# Antibody edits against D-aminoacyl-tRNA deacylase

The target is D-aminoacyl-tRNA deacylase from Eupercaria: MNRMNPLCPQIQNGLVVYVCFFHGATEDVTREMARSLMTTTLFRKDSGHSVSVLDFPGSVLFIHQDSLLGEGLPKRRRESRAGGQLFSALISKCREKMAASEKCRKAGVKVEHGEYGQKQEVSLKSAEPMTLLMEF

The starting antibody Fv, numbered sequentially along each chain: VH: EVQLVESGPGLVQPSQSLSITCTVSGFSLSDYHIHWVRQSPGKGLEWLGVIFDVFIKQYNAAFISRLSITKDNSKSQVFFKMNSLQPNDTAVYYCDREDPEYHNLDYWGQGTLVTVSA VL: DVLMTQSPLSLPVSLGDQASISCRSSQTLQSSNGISFLEWYLQKPGQSPKLLIYKASNRAYGVPDRFSGSGSGTDFTLKISRVEAEDLGVYYCFQTSNFPFTFGGGTKLEIK

Backbone model:
């Protein structure tokens, strides 16, 4: 069943990005993360060349990842206490970059997010969006 | 000339961690994606993950709980770490360059053999 | 995961013969624009794999024109028009359409 729950975040084509901020992360890093995410050539265009999500164009869905702590990683850092603020800052910066793109505006693509600190089931209309892990 | 060279420990005891450094030359690490692949007699070639950028990675779900890939563009080095090794993790480990324009693994390192004692 | 099935597992040939190696995927590797994200690699004894073909049919730099790739969607073929001694080794197909990326099990090309 592909029906969407109206309370769940949804995207059709684009990126699903799972995000964890570790202790020591600062708001300055969210600027670099946003630039990295929005400009890295991750998508395959019809010509076969890679483009960024801004040039594809595609939507982005951010999900807080509270289970990035892998068992057996001896120096896994603790999650930042300011993670909610950093999560919001990252999303805001990505929205700014998307809003500055005429391609993105015309295509109606968006940056969406789940709630910080909650597990959420992701409902997708497209068969296989690109799923990425962002961590710092 | 494009080169990738893996440097690893050779022998690892069970339940310990593996660290491999991939040192690249002949290209800027910031312009290319680096993949990790291993080859074992029992499972053949297995794709382990990719680092697209300092912040952006993708891991094979079978390894995500124990795998970490990082890099330092200024040192031209990519770092592979895998925890909780077992004897069936014995393999030759490769780092591979992906040209983002062509989406192929155009250069491979020579590989480094990692043996996990039984 | 996308399963990649190669056949045959072993292909004995005489030098100068034509060789044909099959790779089948459990789901389509083709994008909406018709490009199939399928690669072929050759691993010679004692060496790392080397790229031969990308996007199903494009030869990588320096690959002789006796190698050709064909197919789309789920069914792919690598052909060698006249096998030479340096062509011996194990051939792998590899898909980059879906995470995790996956390799075929290999086809060993060897002399009769």

All structures and effects on binding here are computed predictions, not measurements.

## Heavy CDR-H2 and light CDR-L1

What happens when the starting design, our first baseline, has heavy Lys57 changed to Thr?

Result: The edit is expected to reduce affinity. Lys57 only grazes the target's Leu132 and Leu133, yet the mutant has no reliable binding pose. Such light contact does not explain the loss, though the lysine's charge or reach may matter.

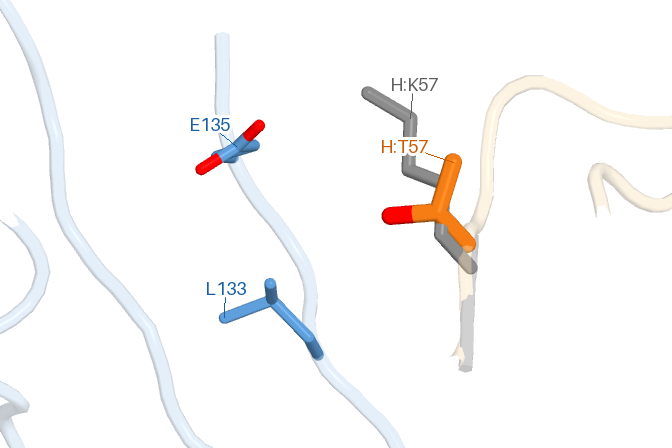
Heavy Lys57 to Thr, overlaid on the baseline pose near target Leu133 and Glu135, with the old side chain gray, the new one orange and target residues blue. Dashes in these pictures mark polar contacts in a single prediction; some don't hold up in repeat predictions, and the text doesn't count them.

How does light Phe37 to Leu, in CDR-L1, fare?

Result: Affinity is expected to fall. Phe37 rests against the target's Arg44, and with leucine the antibody cannot be placed confidently. An aromatic face can interact favorably with arginine's flat, charged end, which leucine probably cannot match.

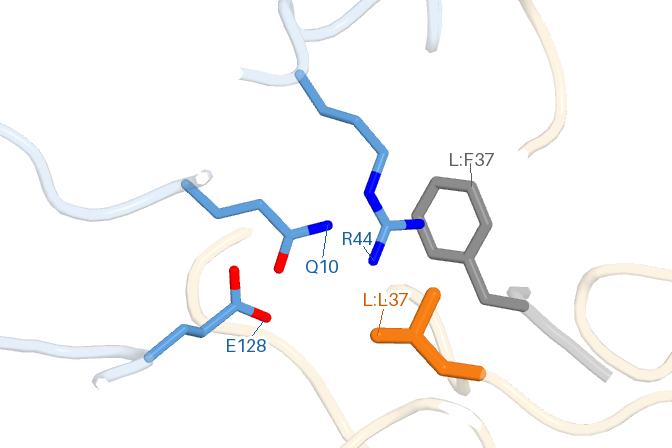
Light Phe37 to Leu, with target Gln10, Arg44 and Glu128.

What does heavy Ile56 to Arg do in CDR-H2?

Result: It is expected to reduce affinity. Ile56 sits against the target's Ser36, Thr40, Leu132 and Met134, where a helix meets a strand. The mutant's pose is uncertain, plausibly because a long, charged side chain suits this partly greasy site poorly.

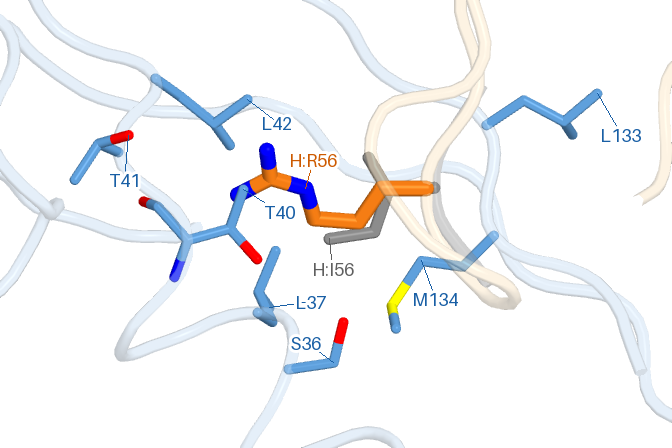
Heavy Ile56 to Arg, overlaid on the baseline pose near target Ser36, Thr40 and Met134.

What follows from heavy Phe52 to Ile, in the same loop?

Result: Lower affinity is expected. Phe52 packs against the target's strand residues Leu42 and Leu132, while the mutant finds no convincing orientation. Isoleucine is also hydrophobic, so the ring's size or shape seems to count.

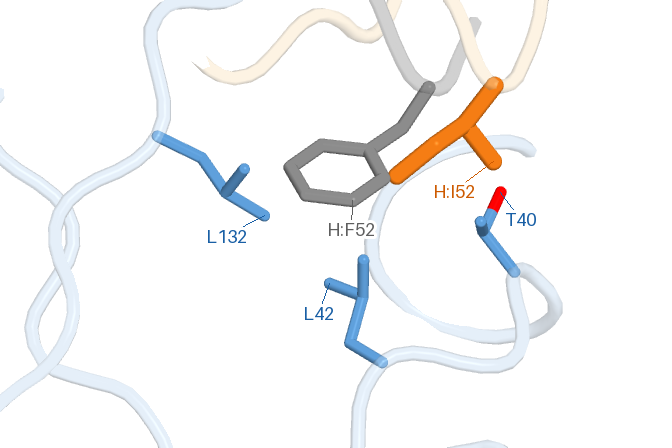
Heavy Phe52 to Ile, with target Thr40, Leu42 and Leu132.

How does heavy Gln58 to Val, also in CDR-H2, compare with the baseline?

Result: This edit is expected to weaken binding. Gln58 hydrogen-bonds to the backbone of the target's Thr131. Valine's side chain cannot make that bond, which may be why no dependable pose emerges.

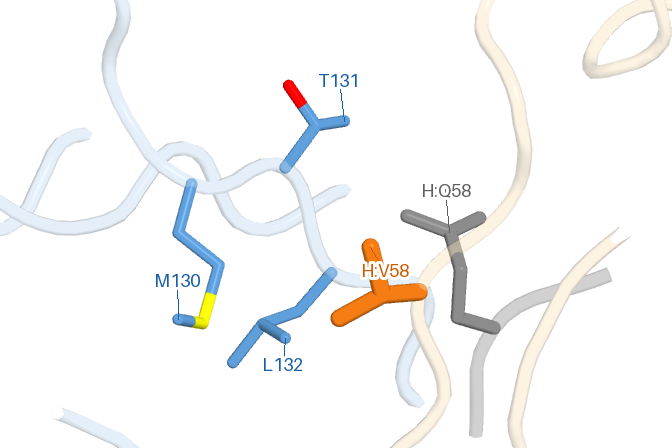
Heavy Gln58 to Val, with target Met130, Thr131 and Leu132.

What is the effect of heavy Phe55 to Val, earlier in that loop?

Result: A drop in affinity is expected. Phe55 lies against the target's helical Glu32 and its terminal Phe136. The mutant's placement is unresolved, and valine is probably too short to bridge them.

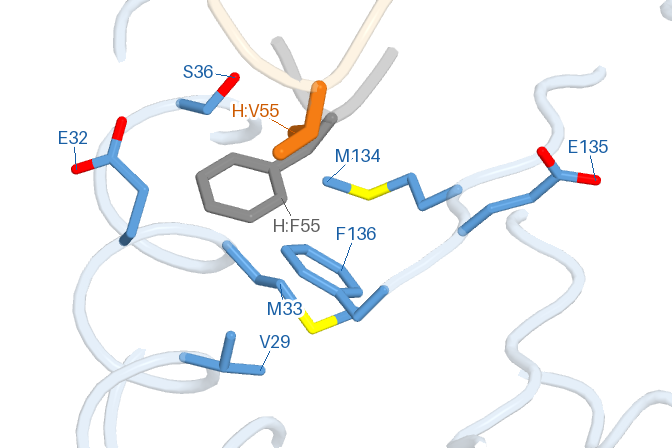
Heavy Phe55 to Val, with target Glu32, Met33 and Phe136.

## Light CDR-L3 and heavy CDR-H2

What comes of light Thr96 to Gln, in CDR-L3?

Result: Affinity is expected to stay about the same. Thr96 hydrogen-bonds to the target's Arg44 through both backbone and side chain, whereas Gln96 keeps only the backbone bond. The side-chain bond therefore looks dispensable, but with no gain the baseline retains threonine.

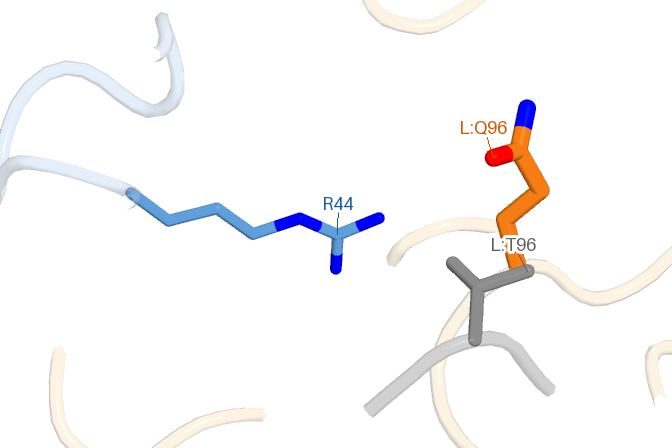
Light Thr96 to Gln, with target Arg44.

How does heavy Phe52 to Val fare?

Result: The mutant is expected to have reduced affinity. It lacks a trustworthy pose, and valine offers even less surface than isoleucine to cover the target's Leu42 and Leu132.

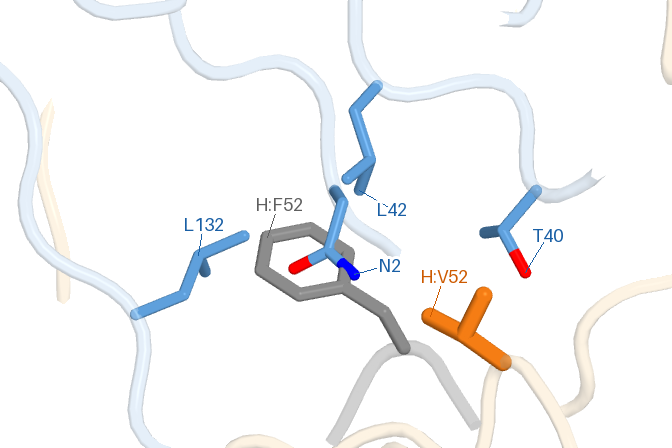
Heavy Phe52 to Val, with target Thr40, Leu42 and Leu132.

What about heavy Phe55 to Asn?

Result: This is expected to reduce affinity. No clear binding mode appears, and a small polar amide is presumably a poor substitute for a ring lying against the target's Glu32 and Phe136.

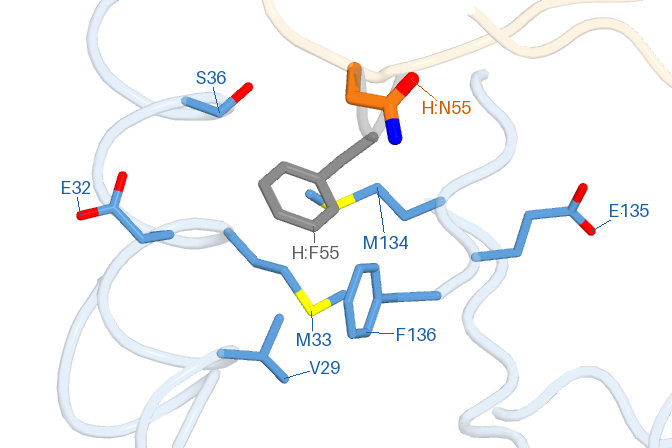
Heavy Phe55 to Asn, overlaid on the baseline pose near target Glu32, Met33 and Phe136.

What happens with heavy Phe52 to Leu?

Result: Weaker binding is expected. Like isoleucine and valine, leucine leaves the pose in doubt. Together these mutants suggest that the target's Leu42 and Leu132 need a broad, flat partner, and that hydrophobicity alone is insufficient.

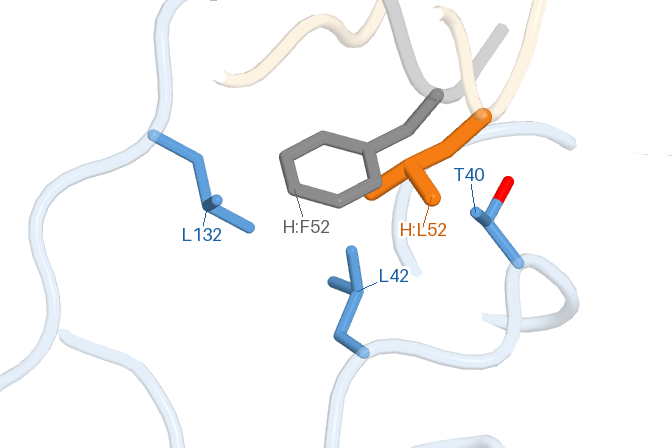
Heavy Phe52 to Leu, with target Thr40, Leu42 and Leu132.

What does heavy Ile56 to Gln do?

Result: Affinity is expected to decline, and the complex cannot be modelled with confidence. Glutamine is uncharged, so arginine's charge is unlikely to be the whole problem here. Both probably lack isoleucine's nonpolar fit against the target's Leu132 and Met134.

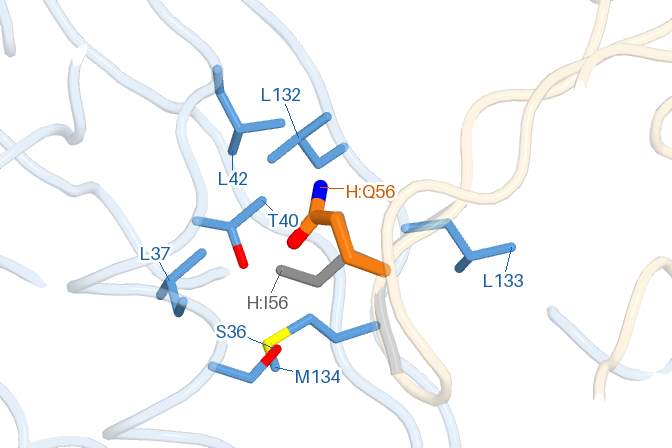
Heavy Ile56 to Gln, overlaid on the baseline pose near target Ser36, Leu132 and Met134.

How does heavy Phe55 to Ser compare?

Result: Serine is expected to reduce affinity. This mutant also settles into no firm pose. Valine, asparagine and serine differ in polarity but are all smaller than phenylalanine, pointing to lost ring packing against the target's Glu32 and Phe136.

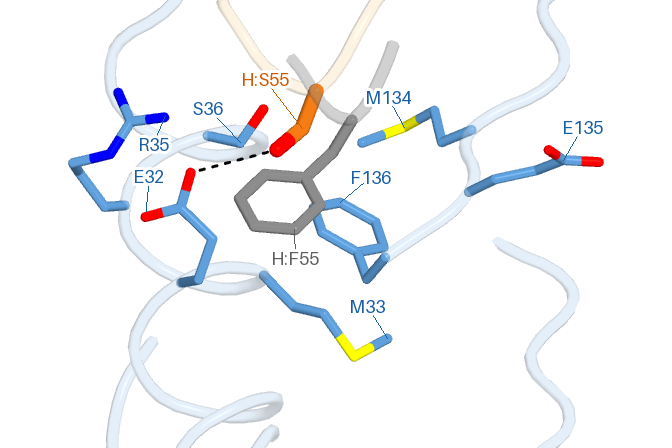
Heavy Phe55 to Ser, with target Glu32, Met33 and Phe136.

## Light CDR-L3 and CDR-L1

What is the effect of light Phe101 to Ser, in CDR-L3?

Result: The edit is expected to enhance affinity greatly, and this mutant becomes the baseline. Phe101 only brushes the target's Arg44, and Ser101 makes no persistent target contact. Elsewhere, heavy Lys57 now packs against the target's Glu135. Removing the bulky ring may let the antibody seat better, although the local contacts do not explain so large a gain.

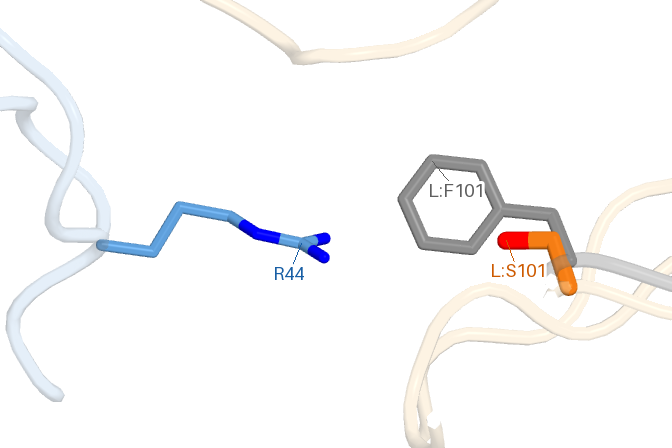
Light Phe101 to Ser, with target Arg44.

On this baseline, what does light Phe37 to Tyr do?

Result: Enhanced affinity is expected, so Tyr37 joins Ser101 in the baseline. Tyrosine keeps the ring against the target's Arg44 and adds a hydroxyl. The backbone of heavy Pro100 regains a hydrogen bond to target Ser50 seen in the starting design, while light Asn33 stops packing against target Asp46. The benefit may come from a better ring-arginine interaction or a small shift in seating.

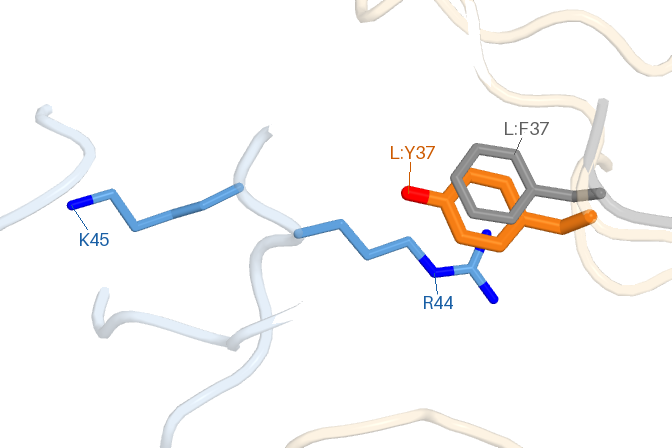
Light Phe37 to Tyr, with target Arg44 and Lys45.

What follows from light Tyr37 to Ser?

Result: This is expected to reduce affinity. Ser37 has no lasting contact with the target, and light Thr96 also loses its hydrogen bonds to target Arg44. A hydroxyl alone seems inadequate. As the leucine mutant also suggests, the ring may hold the arginine in place for its other partners.

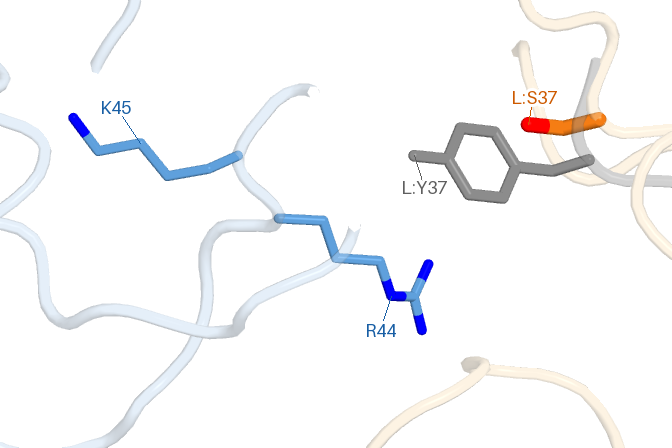
Light Tyr37 to Ser, with target Arg44 and Lys45.

How does light Asn98 to Ser, in CDR-L3, fare?

Result: Affinity is expected to decrease. Neither residue touches the target consistently, so the contacts offer no explanation. An effect on the loop's shape is possible.

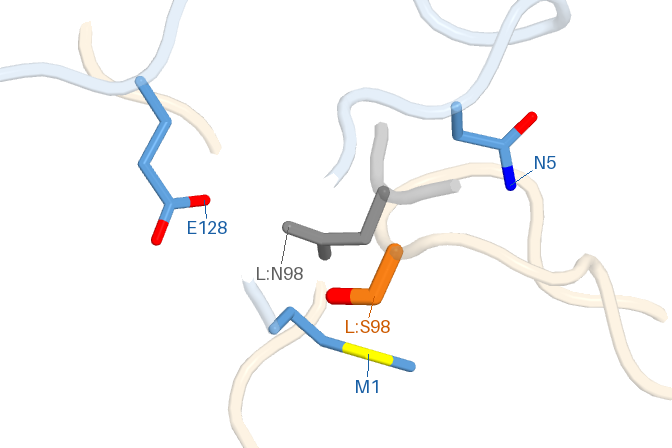
Light Asn98 to Ser, with target Met1, Asn5 and Glu128.

## Heavy CDR-H2

What happens with heavy Ile56 to Val?

Result: A large reduction in affinity is expected. In the current baseline, Ile56 nestles against the target's Ser36, Leu37, Leu132 and Met134. Valine is only one carbon smaller, yet the mutant has no reliable pose. Taken with arginine and glutamine, this suggests that the site needs both a nonpolar side chain and a close fit.

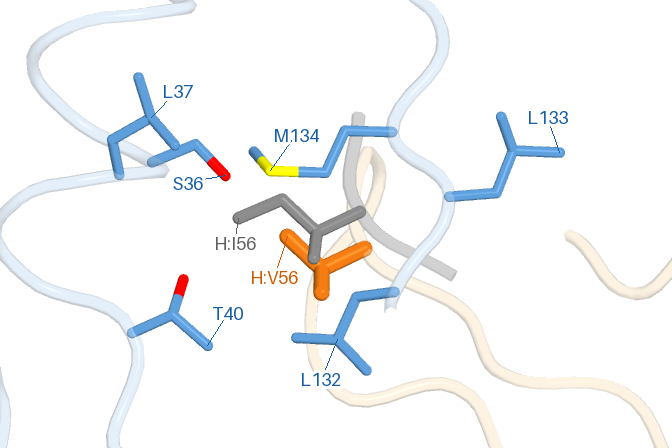
Heavy Ile56 to Val, with target Ser36, Leu37, Leu132 and Met134.

## The whole interface

The best design carries light Phe101 to Ser and light Phe37 to Tyr. It is predicted to bind far better than the starting design, with moderate confidence in the modelled interface.

Its sequence is: VH: EVQLVESGPGLVQPSQSLSITCTVSGFSLSDYHIHWVRQSPGKGLEWLGVIFDVFIKQYNAAFISRLSITKDNSKSQVFFKMNSLQPNDTAVYYCDREDPEYHNLDYWGQGTLVTVSA VL: DVLMTQSPLSLPVSLGDQASISCRSSQTLQSSNGISYLEWYLQKPGQSPKLLIYKASNRAYGVPDRFSGSGSGTDFTLKISRVEAEDLGVYYCFQTSNFPSTFGGGTKLEIK

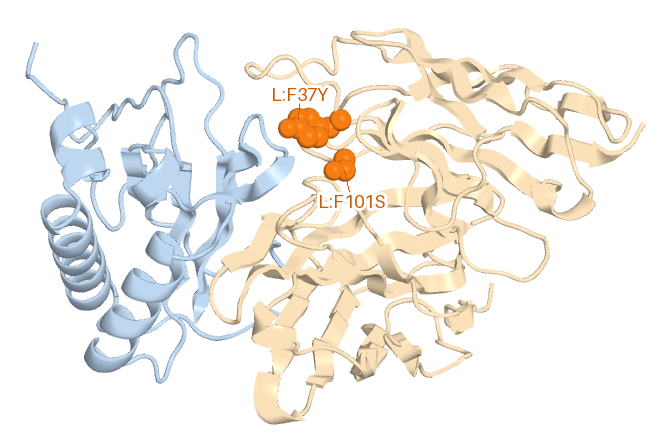
The final complex, with the target pale blue, the antibody pale orange and the side chains changed by light Phe101 to Ser and Phe37 to Tyr as orange spheres.

The predictions favor a hydrophobic core supplied by heavy CDR-H2. Heavy position 52 wants phenylalanine over the target's Leu42 and Leu132. Heavy 55 wants the same ring against the target's helix, from Val29 to Ser36, and Phe136. Heavy 56 wants isoleucine between that helix and the strand bearing Leu132 and Met134.

Polar contacts run alongside this core. The favored heavy Lys57 forms a salt bridge with target Glu135 and a backbone hydrogen bond with Leu133 in the final model, while heavy Gln58 bonds to the backbone of target Thr131. Heavy Asp53, Tyr59 and CDR-H3 add hydrogen bonds, though no edit tests them.

Around the target's Arg44, the predictions favor an aromatic ring at light 37, preferably tyrosine, and a small serine over phenylalanine at light 101. Light 96 accepts threonine or glutamine, and light 98 does better as asparagine than as serine. They argue against shrinking the rings at heavy 52, heavy 55 or light 37, shortening heavy 57 or 58, and making heavy 56 polar or even slightly smaller.